Q: What surface does this nanobody cover on its target, isoform 2 of the UDP-N-acetylglucosamine transferase subunit ALG13?
Target: MKCVFVTVGTTSFDDLIACVSAPDSLQKIESLGYNRLILQIGRGTVVPEPFSTESFTLDVYRYKDSLKEDIQKADLVISHAGAGSCLETLEKGKPLVVVINEKLMNNHQLELAKQLHKEGHLFYCTCSTLPGLLQSMDLSTLKCYPPGQPEKFSAFLDKVVGLQK
Starting nanobody: QVQLVESGGGSVQAGGSLRLSCAASGSISSMNIAGWYRQAPGKQRELVAAIIGDTLPFYADFVKGRFTISRDNAKNTVYLQMNSLKPEDTAVYYCLAVKLSEYSIFDWDAYWGQGTQVTVSS

Predicted starting complex, target first:
Amino acid sequence: MKCVFVTVGTTSFDDLIACVSAPDSLQKIESLGYNRLILQIGRGTVVPEPFSTESFTLDVYRYKDSLKEDIQKADLVISHAGAGSCLETLEKGKPLVVVINEKLMNNHQLELAKQLHKEGHLFYCTCSTLPGLLQSMDLSTLKCYPPGQPEKFSAFLDKVVGLQK
Amino acid sequence: QVQLVESGGGSVQAGGSLRLSCAASGSISSMNIAGWYRQAPGKQRELVAAIIGDTLPFYADFVKGRFTISRDNAKNTVYLQMNSLKPEDTAVYYCLAVKLSEYSIFDWDAYWGQGTQVTVSS
Repeated sequence: MKCVFVTVGTTSFDDLIACVSAPDSLQKIESLGYNRLILQIGRGTVVPEPFSTESFTLDVYRYKDSLKEDIQKADLVISHAGAGSCLETLEKGKPLVVVINEKLMNNHQLELAKQLHKEGHLFYCTCSTLPGLLQSMDLSTLKCYPPGQPEKFSAFLDKVVGLQK
Repeated sequence: QVQLVESGGGSVQAGGSLRLSCAASGSISSMNIAGWYRQAPGKQRELVAAIIGDTLPFYADFVKGRFTISRDNAKNTVYLQMNSLKPEDTAVYYCLAVKLSEYSIFDWDAYWGQGTQVTVSS
């Protein structure tokens, strides 16, 4: 049994929820060998209808006391760029796709995200690029910010605190 | 707003041990990353160790198992246990705390301590 967990924390990220719950996305997720998709939608107004078939289950919820159990059970986490969900995913050593919400970011933050991605310090995508990523036949080619790669973390932290030029 | 104060520095003979403490004036538990950097004379400040969240440690390669980072959220304190000290560990050691936004990891605040001197004699 393989599970994808999608989380937006306490925020609203309707574009992400709509993207991952679109019929083409659901078909692709199932074709990649996942039989469960859990959508944690926070304050969002896009509320996909839960369903179950013999081979696939879509669950939807807004909030739980903790995301820890759903992250622990997941084989892939697709997360908004919030600290809580991203760091919990890294602490649990789970594959992580970070999807930025451009509506919540100012120009400085967007330029920083692009620079960190270009330099290989951080992997992220947008709602516009996520369908193409899901169309990939091999999830091992996903460039998640990988847990347990300390040299990449060191370079990232140095950049964040202004020690690398 | 968080203020960080390091303590536990001093002079020690090679092979000795020191324990650095970093006391926070605000809640350290709200900090997503805590860590230690060091700066030797004439060198750039470099990462020694960090702890991501509550449980995930990172150590620079030169640590080679000699140092252990920990955090105690109840005491609002981050520790660096330094064993098997070498003269090349001589530096000012700075505590770091980073709070990341719940809305974007590309929005952060970094807080530095003023540093504590560690001197290791041969």

A: A largely helical patch that includes target Leu87, Glu91, Phe153, Leu157 and Val161, met by both CDR loops and framework. Numbering runs sequentially along each chain, without an antibody scheme. All structures and outcomes here are computed, and none is measured. Each design is compared with the template, the best sequence so far.

Q: What would you expect Thr55Lys+Leu96Gln+Phe106Trp to do to binding?

A: Probably weaken it greatly. In the template, CDR2's Thr55 hydrogen-bonds to target Glu91, while CDR3's Leu96 rests on target Leu157 and Val161, and Phe106 on a patch including target Ile100 and Leu122. Polar glutamine may suit that greasy site poorly, but no reliable pose emerges to check.

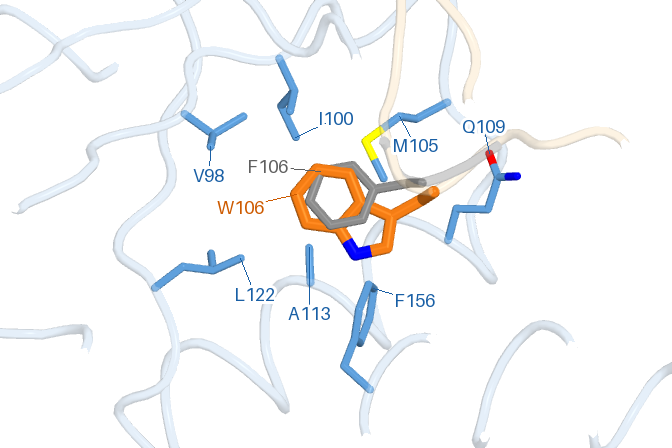
Phe106Trp near target Ile100, Met105 and Leu122, with the old side chain gray, the new one orange and target residues blue. Only one of the repeated predictions is pictured each time, with dashes for its possible hydrogen bonds; the discussion ignores those that don't recur across predictions.

Q: Is binding preserved, improved or reduced following Val98Tyr+Phe106Met?

A: Sharply reduced, in the prediction. Binder Val98 only grazes target Leu157 and Val161, so tyrosine may lack room, while methionine removes the ring at 106. The new placement is too uncertain to tell which matters.

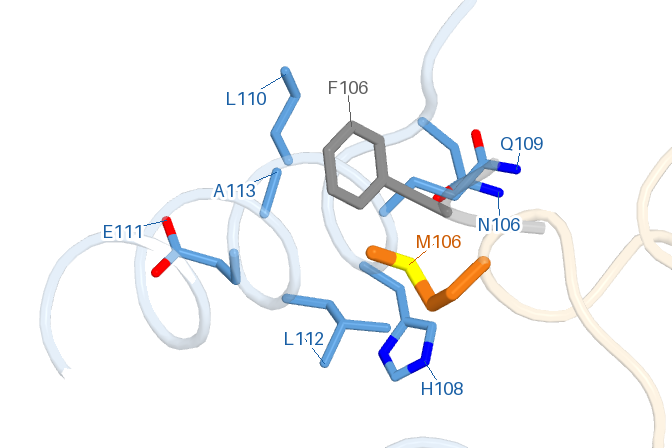
Phe106Met, laid onto the template's pose, near target Gln109, Leu112 and Ala113.

Q: Would you expect Leu100Ser+Ser104Asn to loosen the hold?

A: Yes, it is predicted to loosen, leaving no dependable pose. Binder Leu100 covers target Ala83 and Leu87, whereas Ser104 hardly reaches the target. Small, polar serine at 100 plausibly gives up useful hydrophobic contact.

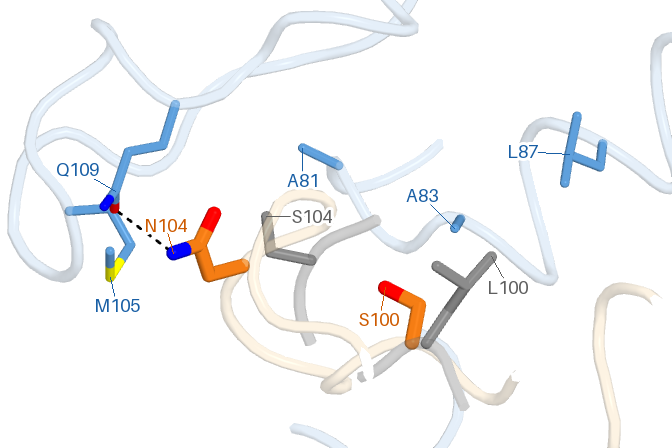
Leu100Ser+Ser104Asn near target Ala81, Ala83 and Leu87.

Q: What is the net effect of Ile52Trp+Ile105Phe?

A: A predicted net loss. Binder Ile52 lies against target Leu87 and Phe153, and Ile105 against target Ala81, Ala83 and Cys86. The rings may be too bulky, though the model cannot place this design with confidence.

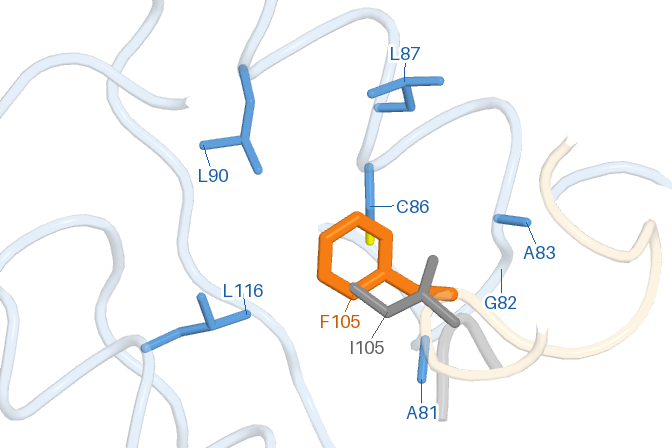
Ile105Phe near target Ala81, Ala83 and Cys86.

Q: How does Asp54Ser+Leu56Ser+Glu102Asp affect binding strength?

A: Computed strength falls steeply, and the pose is unresolved. Binder Asp54 makes a backbone hydrogen bond to target Glu91, Leu56 leans on that same residue, and Glu102 skims the target around Gly82. The three effects cannot be separated.

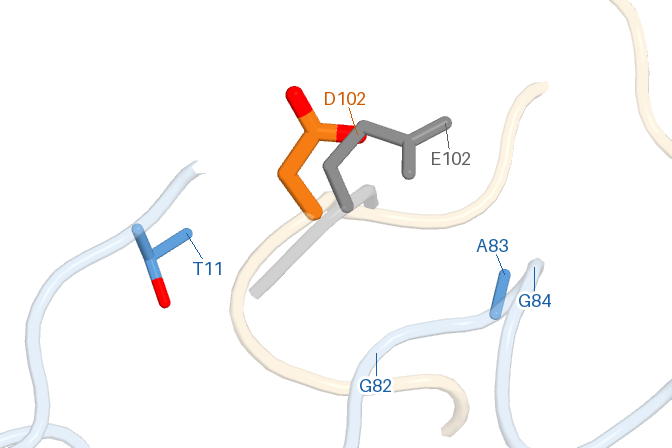
Glu102Asp near target Thr11, Gly82 and Ala83.

Q: If I order Leu56Tyr+Leu100Ser, should it bind better or worse than the template?

A: Much worse, by prediction, with no trustworthy pose. The binder loses the leucines that meet target Glu91 and Leu87. Serine at 100 appears in a second losing design, which is suggestive, but again it has company.

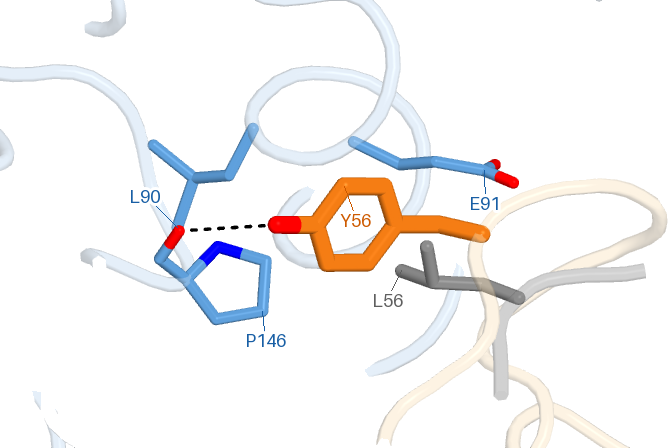
Leu56Tyr near target Leu90, Glu91 and Pro146.

Q: What should Ser101Ala+Asp107Gly do to binding?

A: Probably weaken it severely. Binder Ser101 bonds backbone to backbone with target Ala83, which alanine could also do, and Asp107 only brushes target Gln109. Those contacts don't explain the result, and no credible new pose is available.

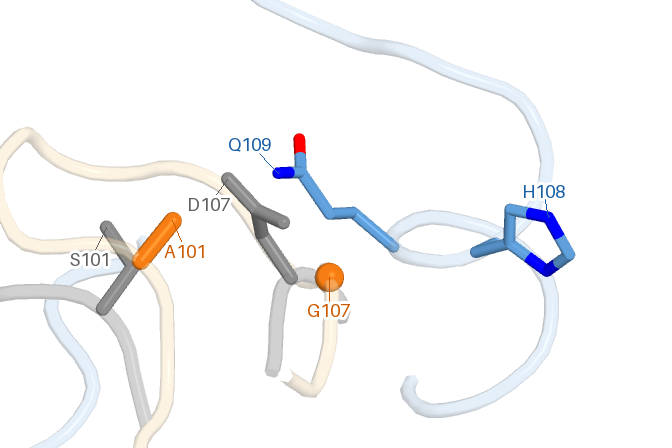
Ser101Ala+Asp107Gly near target His108 and Gln109.

Q: Does Tyr103Ile+Phe106Ile+Trp108Gln preserve, improve or reduce binding?

A: It improves predicted binding and becomes the template. All three CDR3 positions give up contacts: 103 leaves target Thr11, 106 has no steady partner, and 108 keeps only its packing against target Val160.

The pose shifts, however. Binder Ser101 and Ile105 lose their backbone bonds to target Ala83 and Ala81, while Asp54 gains a salt bridge to target Lys68, Ser29 a backbone bond to that lysine, and Ile52 a contact with target Tyr145. Shedding aromatic bulk may allow a better overall seating.

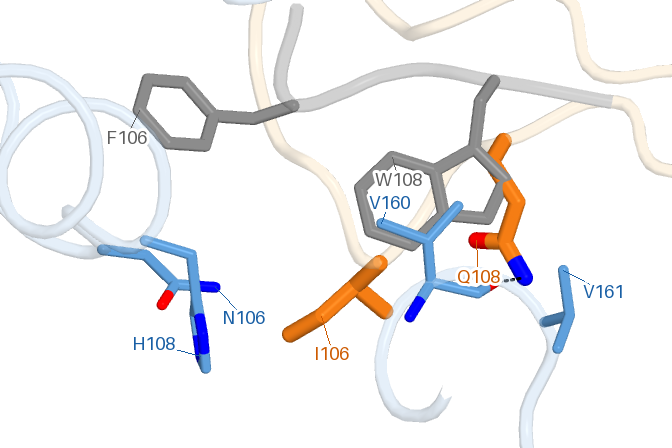
Phe106Ile+Trp108Gln near target His108 and Val160, with the old binder laid onto the new pose.

Q: Would Ala50Tyr+Ser101Asn loosen the hold?

A: Yes, markedly, in the model. Binder position 101 keeps its backbone bond to target Gln109. Tyr50 presses on target Phe153, Ser154 and Leu157, which alanine scarcely reaches, but binder Tyr37 and Leu47 lose Leu157, and Phe58 loses Phe153. The tyrosine may wedge its neighbors away.

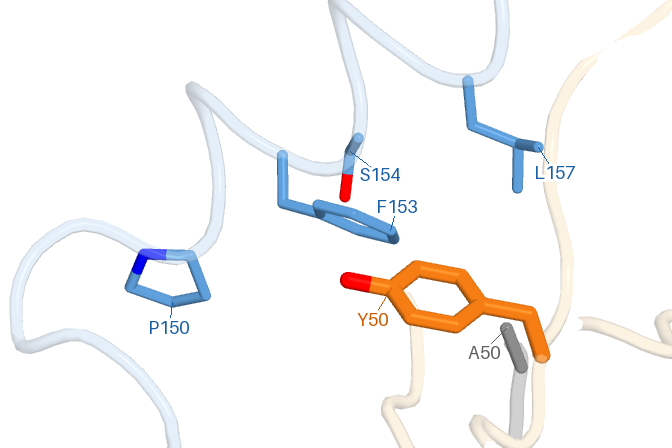
Ala50Tyr near target Phe153, Ser154 and Leu157.

Q: What is the net effect of Leu100Thr+Ile105Val?

A: A large predicted loss, without a settled pose. Binder Leu100 now meets target Ala83, Gly84 and Val160, and Ile105 meets target His108, Lys159 and Val160. Both replacements are shorter and may fall short of those surfaces.

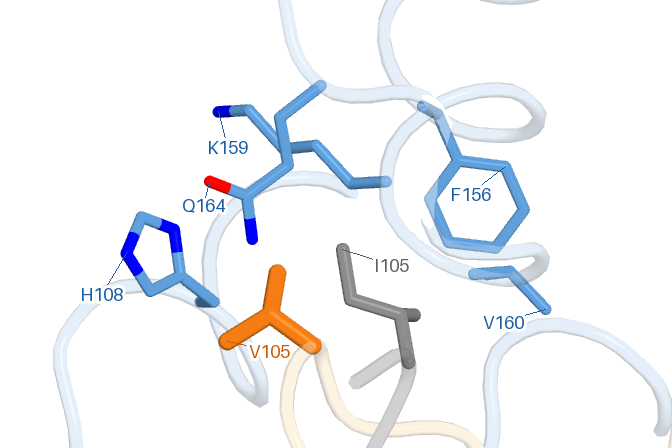
Ile105Val near target His108, Lys159 and Val160.

Q: What is the impact of Asn32His+Gln108Phe?

A: Expected binding strength decreases greatly. CDR1's His32 sits closer against target Gly84, and Phe108 keeps target Val160. Despite some gains elsewhere, binder Ile52 loses target Tyr145, Leu100 loses Val160, and Ser101 its bond to target Gln109. The rings may disturb the seating.

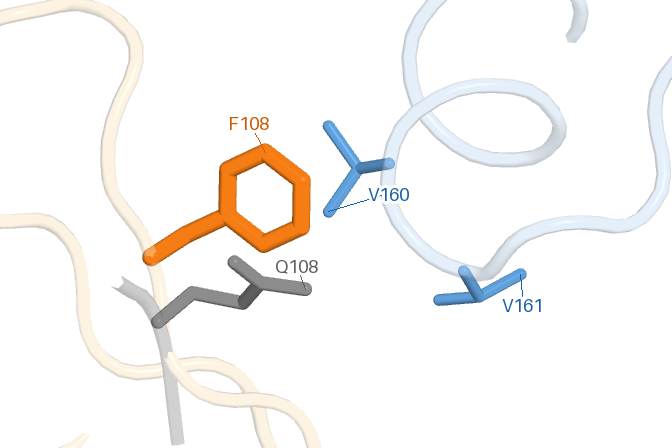
Gln108Phe near target Val160 and Val161.

Q: Should Asn32Leu+Ile52His bind better or worse?

A: Far worse, as modelled, and its position is uncertain. Binder Asn32 has little contact to lose, but Ile52 nestles against target Leu87, Tyr145 and Phe153. Like tryptophan earlier, histidine may fit there less well than a compact aliphatic side chain.

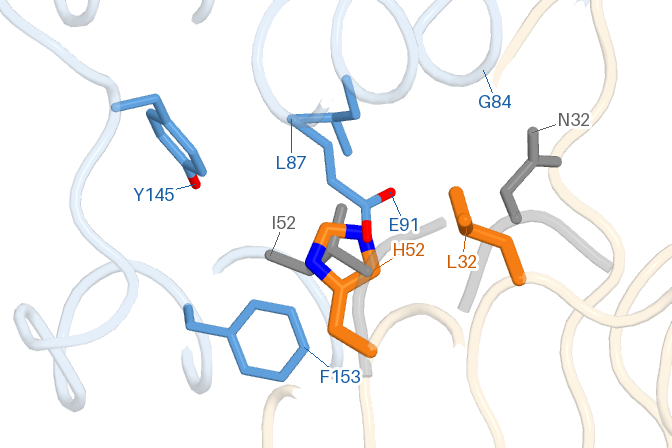
Asn32Leu+Ile52His near target Gly84, Leu87, Tyr145 and Phe153.

Q: What would you expect from Leu96Phe+Leu100Phe?

A: Probably stronger binding, and both replacements enter the template. Binder Phe96 keeps target Leu157 and Val161. Phe100 retains target Ala83, Gly84 and Val160 and adds Leu87, Gln109 and Phe156, while other binder residues trade a few contacts. Filling this mostly hydrophobic site is a plausible cause, consistent with the serine and threonine results, though neither phenylalanine is tested alone.

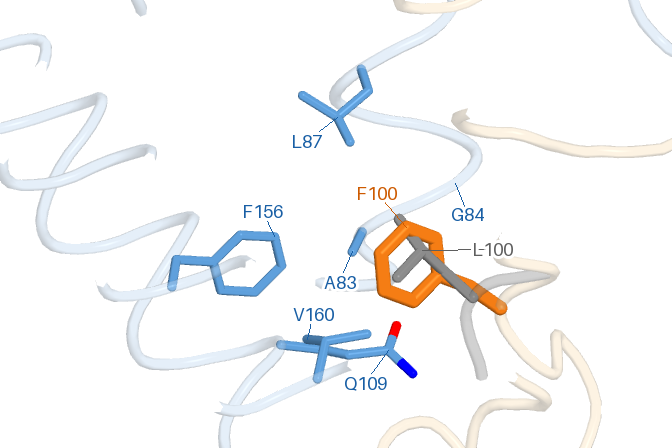
Leu100Phe near target Ala83, Leu87, Phe156 and Val160.

Q: Is binding preserved, improved or reduced with Gly53Ile+Asp54Lys?

A: Heavily reduced, the model suggests, with no firm pose. Lysine at binder 54 replaces the salt bridge to target Lys68 with a like charge. Isoleucine also adds bulk where Gly53 just skirts target Glu91.

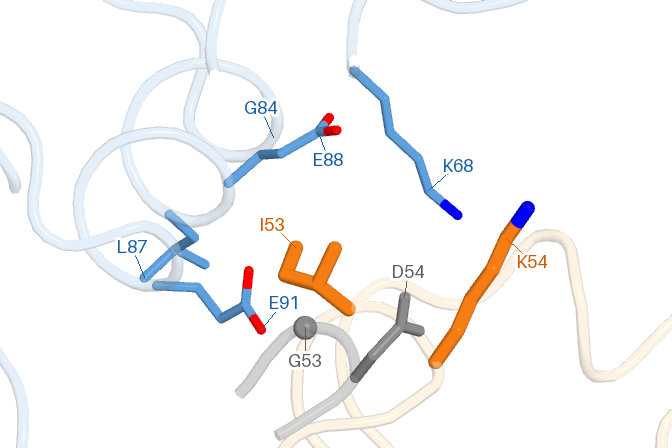
Gly53Ile+Asp54Lys near target Lys68, Glu88 and Glu91.

Q: Would Ile52Phe+Asp54Ser+Phe58Tyr loosen the hold?

A: Yes, substantially, by prediction. Serine cannot form the salt bridge to target Lys68, binder 52 again receives a ring, and 58 gains a hydroxyl beside target Pro150 and Phe153. Lacking a convincing pose, blame stays unassigned.

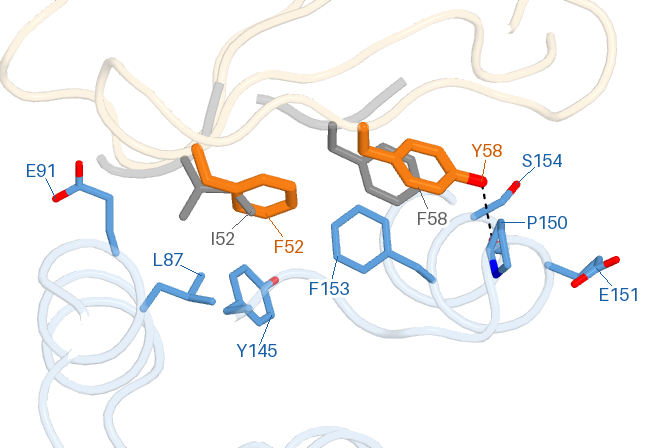
Ile52Phe+Phe58Tyr near target Leu87, Tyr145, Pro150 and Phe153.

Q: What is the net effect of Asp54Phe+Ile106Leu?

A: A large computed loss, with the pose undetermined. Binder Ile106, by now against target Asn107, changes only modestly, so losing the charge that pairs with target Lys68 seems the likelier cause.

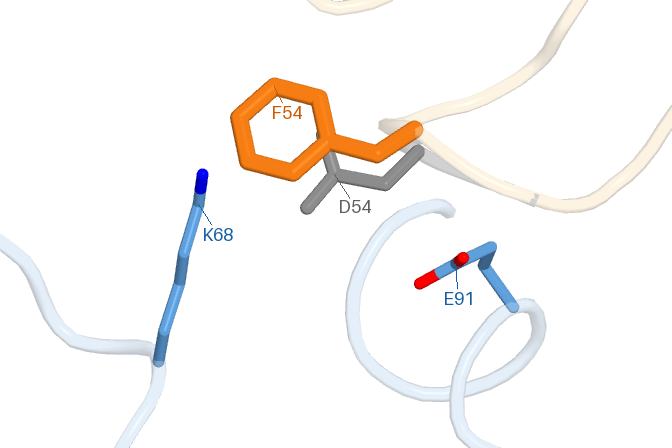
Asp54Phe near target Lys68 and Glu91.

Q: How does Phe58His+Glu102Asp affect binding strength?

A: Predicted strength increases, and both are kept. Binder His58 retains target Pro150 and Phe153 and adds a hydrogen bond to Ser154. Glu102 already bonds to target Thr10, Thr11, His80 and Ser85; the shorter Asp102 concentrates its bonds on Thr10 and His80 and lies against Gly9 and Thr11. Binder Phe96 loses target Leu157. Glu102Asp also appears in an earlier losing design, with different partners and before the pose shift, so its own contribution is unclear.

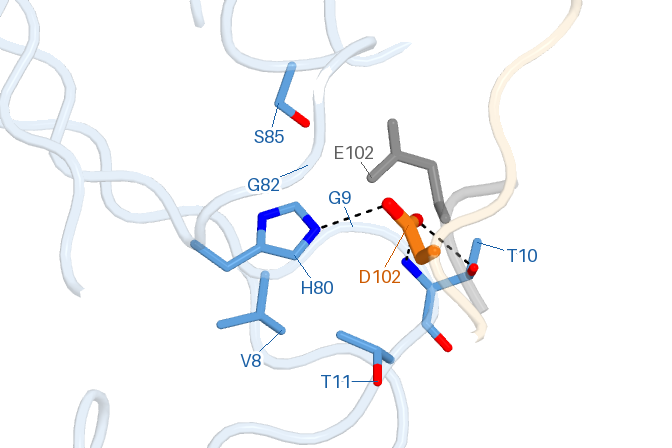
Glu102Asp near target Gly9, Thr10, Thr11 and His80.

Q: Which design is best overall?

A: That one, carrying Phe58His+Leu96Phe+Leu100Phe+Glu102Asp+Tyr103Ile+Phe106Ile+Trp108Gln. It is predicted to bind far better than the start, with moderate confidence in its interface.
Final sequence: QVQLVESGGGSVQAGGSLRLSCAASGSISSMNIAGWYRQAPGKQRELVAAIIGDTLPHYADFVKGRFTISRDNAKNTVYLQMNSLKPEDTAVYYCFAVKFSDISIIDQDAYWGQGTQVTVSS

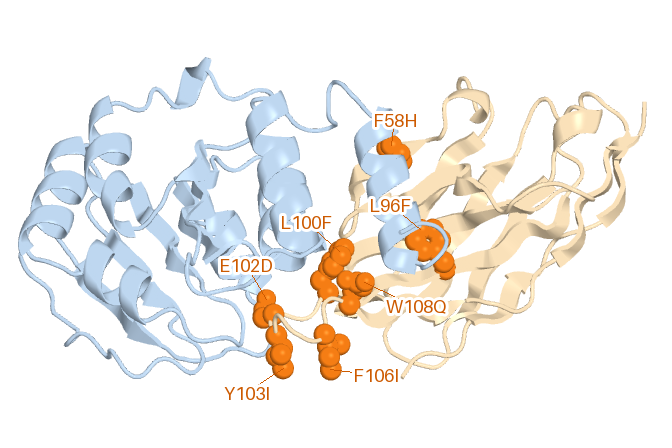
The whole final complex, target pale blue and binder pale orange, with side chains that differ from the start as orange spheres.

Q: What does this target want from a binder?

A: The predictions favor a hydrophobic center with polar anchors around it. Binder Ile33 and Ile52 cover target Leu87 and Phe153, Phe100 reaches target Phe156 and Val160, and Phe96 meets target Val161. Framework Tyr37, Arg45, Leu47 and Trp112 cover the target stretch from Ser154 to Leu163.

Around these, they favor binder Asp54 facing target Lys68, Thr55 bonding to target Glu91, a ring able to hydrogen-bond with target Ser154 at 58, such as histidine, and an acid at 102 beside target Thr10 and His80.

They disfavor rings at binder 50 and 52, small polar residues at 100, and losing the acid at 54, and they prefer non-aromatic residues at 103, 106 and 108 taken together. Every design combines replacements, so each single-position preference remains an inference.